User: How can a binder grip loops where greasy side chains sit among lysines, an arginine and exposed backbone? The target is a DUF4280 domain-containing protein from Leptotrichia.

Target: MKQSDMLKNGDNLICNAGSQPSKFQITRKKFTVNGEIVATVEDNVAGVNVQSFGSCKFAETCKLNSELYGSKLTWTNYVEKIRILGEYKINDNSICQCPLGGMIKKMK

Starting minibinder: SINLDDDDPSVPNEETREKARAIIREARKSGGYRLSAKQFDWLEAYAAKLAEQTGKTIDIMNAPELP

The predicted pose of the binder on its target:
Amino acid sequence: MKQSDMLKNGDNLICNAGSQPSKFQITRKKFTVNGEIVATVEDNVAGVNVQSFGSCKFAETCKLNSELYGSKLTWTNYVEKIRILGEYKINDNSICQCPLGGMIKKMK
Amino acid sequence: SINLDDDDPSVPNEETREKARAIIREARKSGGYRLSAKQFDWLEAYAAKLAEQTGKTIDIMNAPELP
């Protein structure tokens, strides 16, 4: 079994407070594994890397492309002791935290 | 922290250190940082073992210095 499954550019994310999935975008081309751009905790910009999930049970509408646009979100559940080009790699099990209370992860 | 791109003689097993550096050199040749899945899996497993053994953060690659 592979030690990690990659979170890839264009993967669907979901927010537990939202109404629809959105596409994860990797805008920083650091390095690739088998032709796929590797995502890190720095792929965390609201409205750029992580986009609106439609509605929000905490704020009525998702604010990632509006009030939160350009802010840096926090990825958790990543490999904490291993860095690649100075950045921690994220994977299919990593969780991105929205400051309004939502938890964002890859849709399976 | 321990950087796999450096030759740190305090890290055990010279042959393993050299293998890691050789993989990293290959990744850099194309003007980018490109690895096969097998190369990356090996590096990640090695880094995980070192992190467990030393309690230190492991850096697989340094970014190149820019002018």

Advisor: It has to cover nonpolar surface without stranding polar groups. All structures and effects here come from comparing computed interfaces, not from measurement. Each round mutates the parent sequence, the best design so far.

User: What does A37→D/E44→L/A45→Q/G55→Q do to the binder? A37 touches target N34, E44 grazes target I82 and K89, G55 grazes target K81, and A45 has no steady partner.

Advisor: Computed binding goes down sharply, leaving no reliable pose. No single mutation can be blamed.

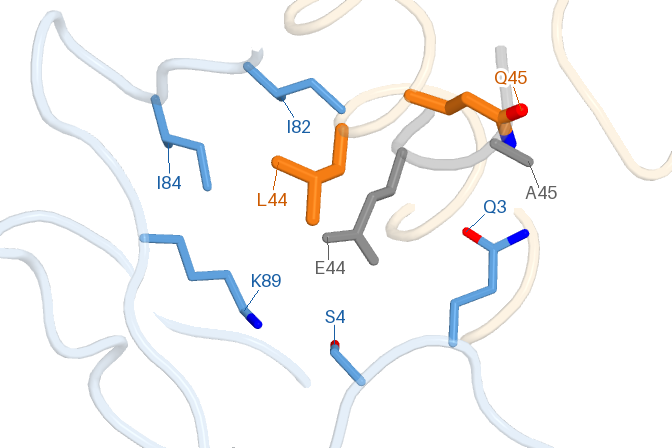
E44→L/A45→Q overlaid on the parent pose near target I82 and K89, with old side chains gray, new ones orange and target residues blue. Throughout, dashed lines are the polar contacts of just the one model drawn; only those that persist from model to model count as bonds in the text.

User: And Y33→Q/F40→Q/I58→E/D59→Q? Both rings contact target F31, I58 bonds to target backbone, and D59 salt-bridges target R83.

Advisor: It underperforms badly in silico, with no dependable placement. Losing two aromatics probably uncovers the target's nonpolar patch.

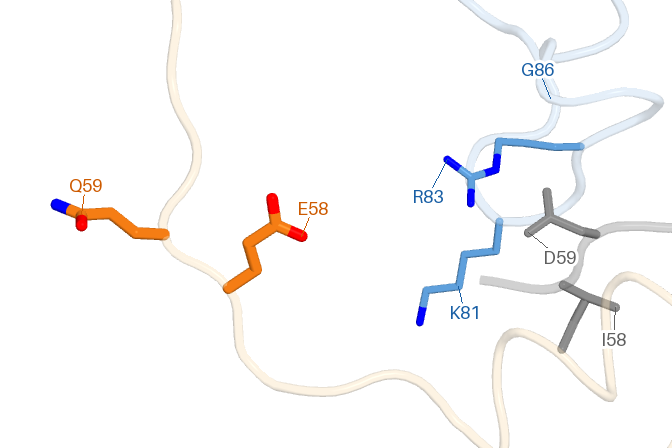
I58→E/D59→Q overlaid on the parent pose near target K81 and R83.

User: Y33→L/R34→H/A47→W/D59→L? On the target, these positions meet K30/F31/L85, T32 (faintly), I82 and R83, respectively.

Advisor: This is a poorer predicted binder. Its pose is uncertain, so crowding by tryptophan is only a guess.

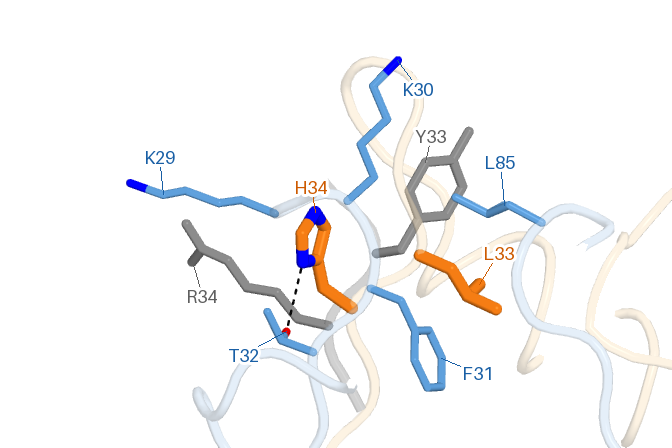
Y33→L/R34→H beside target K30, F31 and T32.

User: What about E44→D/K56→R? E44 brushes target I82 and K89, and K56 brushes target K81.

Advisor: The pair is predicted to be harmless, but brings no gain and is dropped. D44 salt-bridges target K89 and hydrogen-bonds to target M1. Both charges are preserved, which may explain the tie.

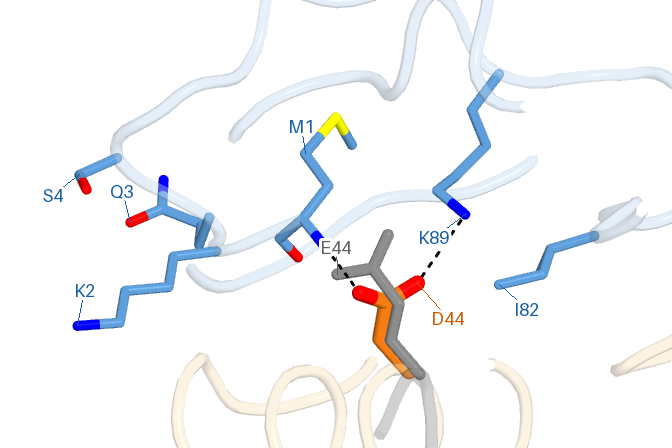
E44→D near target M1 and K89.

User: D59→H/M61→D? D59 pairs with target R83, while M61 lies against target F31 and L85.

Advisor: Computed binding goes down. The salt bridge disappears, as do position 61's contact with target F31 and backbone bond to target L85. Any of these losses could matter.

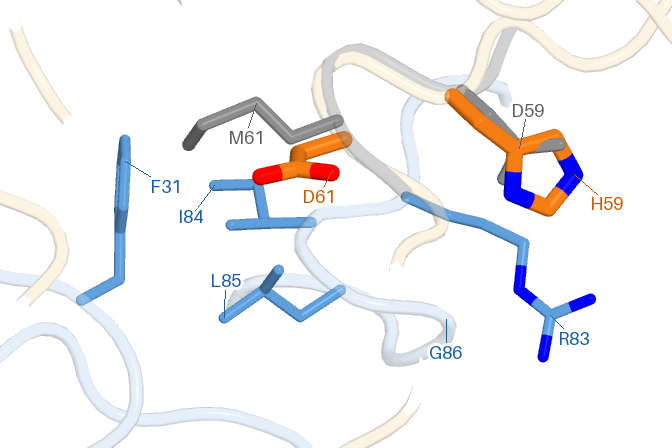
D59→H/M61→D beside target F31, R83 and L85.

User: How does F40→Q/D59→N fare? F40 nestles among target F31, V33, I84 and K89, and D59 offsets target R83.

Advisor: It is predicted to impair binding severely. No convincing complex forms, plausibly because amides replace neither a ring nor a charge.

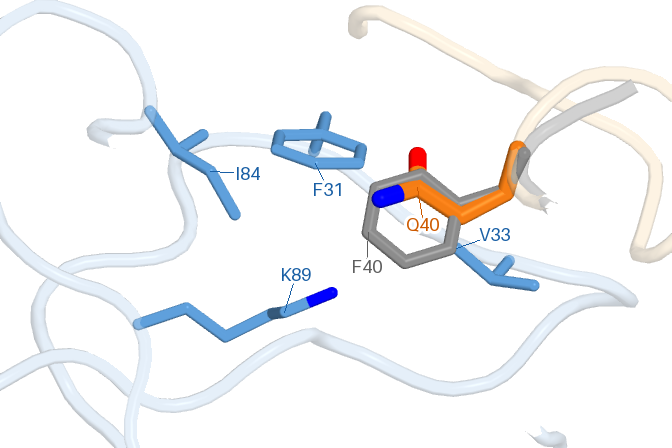
F40→Q among target F31, V33 and I84.

User: Y33→V/L35→F/D59→Q/I60→Y? The first two pair with target backbone around T32, the others engage target R83.

Advisor: A far poorer predicted binder results, without a settled pose. Larger rings might disturb the backbone pairing.

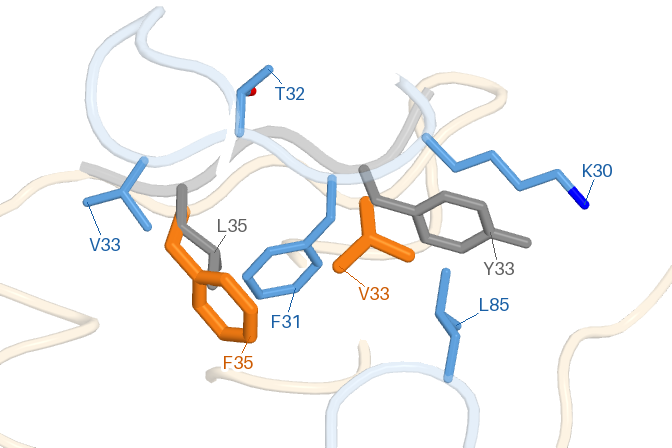
Y33→V/L35→F near target F31, T32 and V33.

User: Consider Y33→L/S36→M/T57→W/N62→L. Y33 covers target F31, T57 meets target K81 and R83, S36 skims target V33 and N34, and N62 skims target L85.

Advisor: Computed binding drops steeply, and placement is unreliable. Every Y33 replacement so far underperforms, though always alongside other mutations.

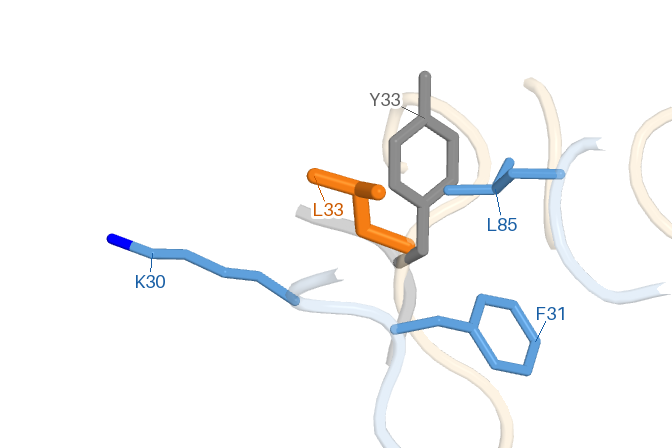
Y33→L beside target K30, F31 and L85.

User: A51→M/I60→M? Helical A51 touches target K81, and loop residue I60 touches target I82.

Advisor: It underperforms in silico. M51 adds target E80 and M60 adds target F31 and I84, but binder Y33, F40 and A47 each lose a contact. The longer chains may displace their neighbors.

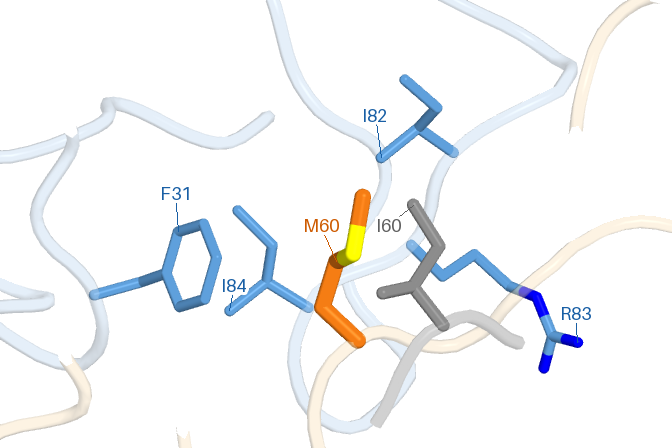
I60→M among target F31, I82 and I84.

User: What of A37→S/G55→D/I58→D/I60→E? A37 meets target N34, and the rest line target K81 through R83, G55 only loosely.

Advisor: They are predicted to be very harmful, with no trustworthy pose. Nearby positive target residues apparently don't compensate for trading isoleucines for acids.

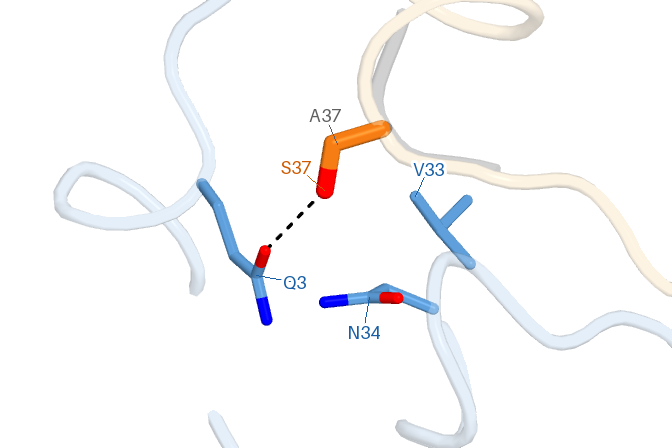
A37→S near target V33 and N34.

User: A51→E/N62→I? A51 rests against target K81, and N62 hardly reaches target L85.

Advisor: Computed binding goes far down. Glutamate beside lysine looks attractive, but without a credible pose the contacts offer no explanation.

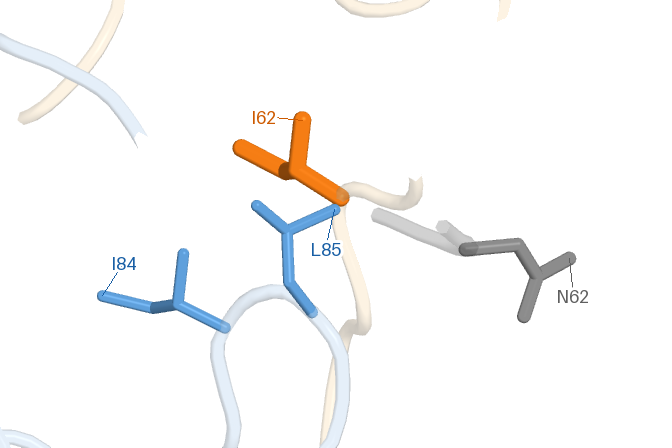
N62→I overlaid on the parent pose near target I84 and L85.

User: And F40→S/E44→L/K56→Y/M61→W? F40 and M61 share target F31, while E44 and K56 graze the target around I82.

Advisor: This underperforms heavily in silico and finds no clear placement. Serine probably leaves a hole where the ring sat.

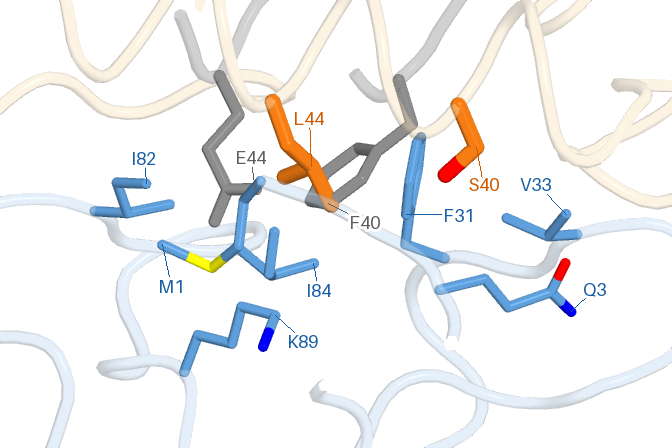
F40→S/E44→L near target F31, V33 and K89.

User: A37→M/D41→L, in the second helix? A37 contacts target N34, and D41 has no consistent partner.

Advisor: Computed binding goes up, making this the parent sequence. M37 reaches target Q3 and V33, perhaps extending the nonpolar seal, while L41 grazes target M1. Binder D59 trades its salt bridge for a bond to target L85's backbone, and binder M61 loses its own bond there.

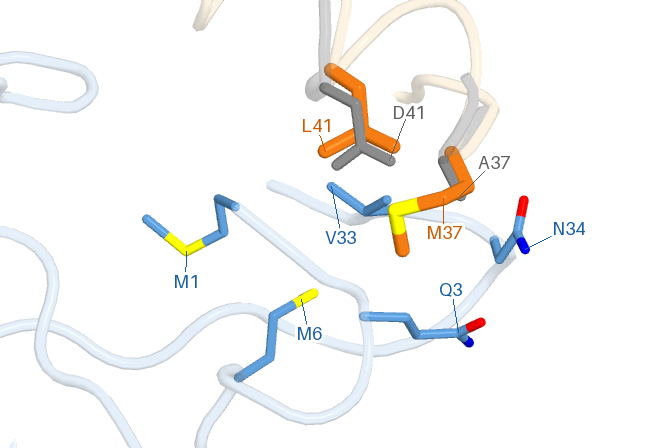
A37→M/D41→L near target M1, Q3 and V33.

User: Then M37→Q/D59→L? M37 lies on target Q3 and V33, and D59 hydrogen-bonds to the backbone of target L85 and G86.

Advisor: It is a much poorer predicted binder, with an unresolved pose. Leucine's side chain cannot make those bonds, and glutamine may suit the valine less.

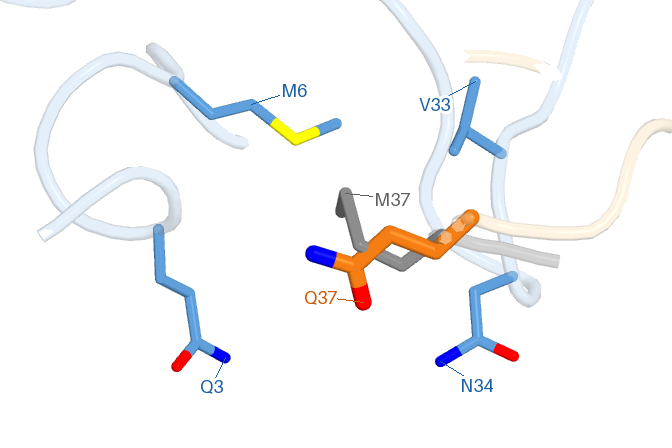
M37→Q beside target Q3 and V33.

User: F40→Y/T57→P? F40 contacts target F31, V33, I84 and K89. T57 touches target K81, R83 and Y88 and bonds to target E80's backbone.

Advisor: The pair is predicted to improve binding and is carried forward. Y40 retains target F31 and V33, P57 keeps threonine's packing, and binder E44 gains a salt bridge to target K89. Proline may stiffen the loop, but neither mutation is tested alone.

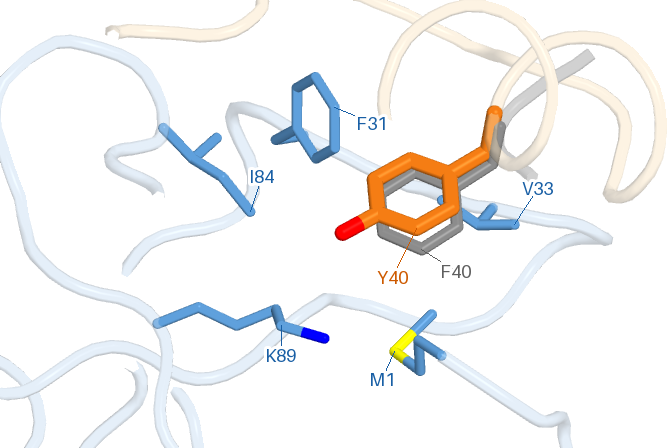
F40→Y among target F31, V33 and I84.

User: How about L35→V/L41→V? L35 touches target F31 and pairs with target T32 and N34, while L41 touches target M1.

Advisor: Computed binding is essentially unchanged, so the parent sequence stays. V35 keeps both backbone bonds and adds target V33, while V41 loosens its contact. Preserved pairing may explain the tolerance.

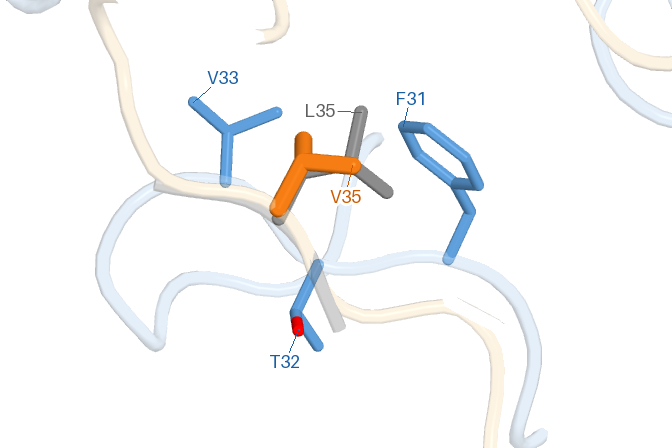
L35→V beside target F31, T32 and V33.

User: P12→V/K29→A/L41→D/N62→D? Only L41 has a steady partner, target M1.

Advisor: It outperforms in silico and becomes the parent sequence. The restored D41 just brushes target Q3, and the others make no lasting contact. Extra negative charge might suit this lysine-rich site, but direct contacts don't explain the gain.

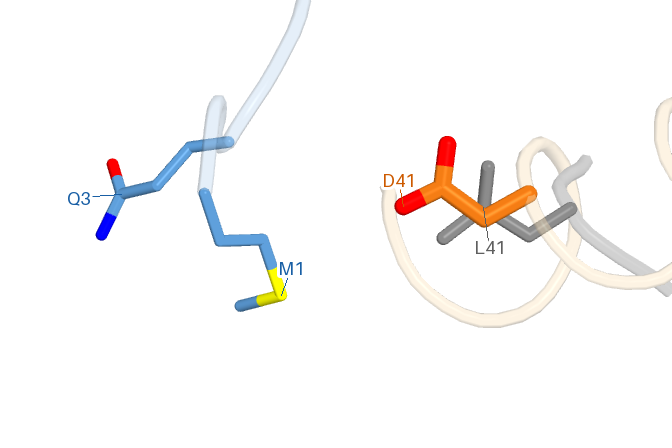
L41→D near target M1 and Q3.

User: L35→P/I60→V? Both touch target F31 and pair with target backbone, and I60 also meets target I84.

Advisor: These are predicted to impair binding. Proline lacks an amide hydrogen and loses the bond to target T32. V60 keeps its backbone bond but loses its packing. Both probably contribute.

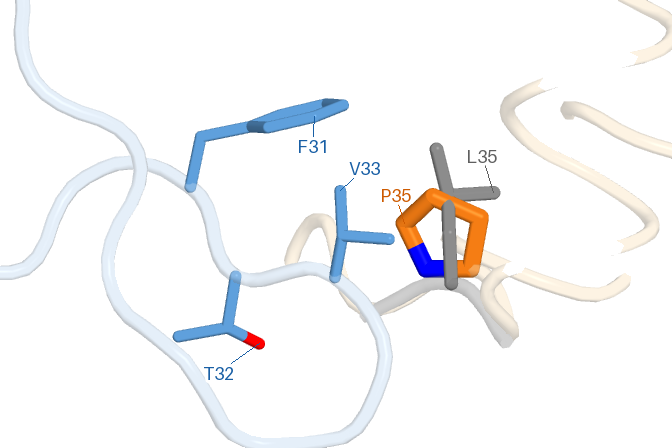
L35→P beside target F31 and T32.

User: And A47→D/A51→G/D59→L/I60→V? A47 grazes target I82, A51 meets target K81, D59 bonds to target L85 and G86, and I60 covers target F31 and I84.

Advisor: Computed binding falls greatly, with no reliable pose. Glycine may loosen the helix while leucine forfeits hydrogen bonds.

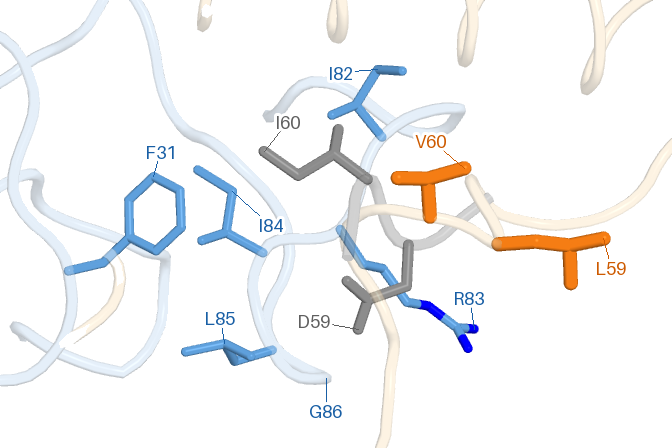
D59→L/I60→V overlaid on the parent pose near target R83, I84 and L85.

User: Which design comes out best, and what does this target want?

Advisor: The best carries P12→V/K29→A/A37→M/F40→Y/T57→P/N62→D. It is a far better predicted binder than the start, with a confidently modelled interface.

Final sequence: SINLDDDDPSVVNEETREKARAIIREARASGGYRLSMKQYDWLEAYAAKLAEQTGKPIDIMDAPELP

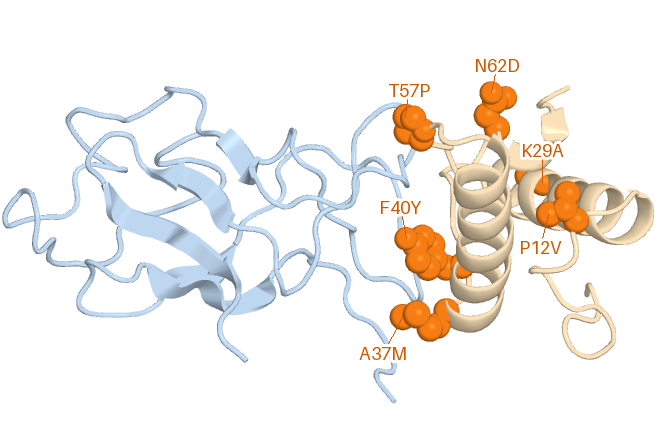
The final complex, with the target pale blue, the binder pale orange and mutated side chains as orange spheres.

The predictions favor two stretches of backbone pairing: binder 33 and 35 with target T32 and N34, and binder 58 and 60 with target K81 and R83. Around them, they favor nonpolar cover for target F31, V33, I84 and L85, supplied by binder aromatics at 33 and 40, leucine or valine at 35, isoleucine at 60, and methionines at 37 and 61. Proline fits binder position 57, alanine 51, an acid 44, and aspartate 59, where it bonds to target backbone.

They disfavor proline at binder position 35, small or amide side chains at 40, replacing D59, and acids at 58, 60 or 61. Because mutations always come in groups, each preference remains an inference.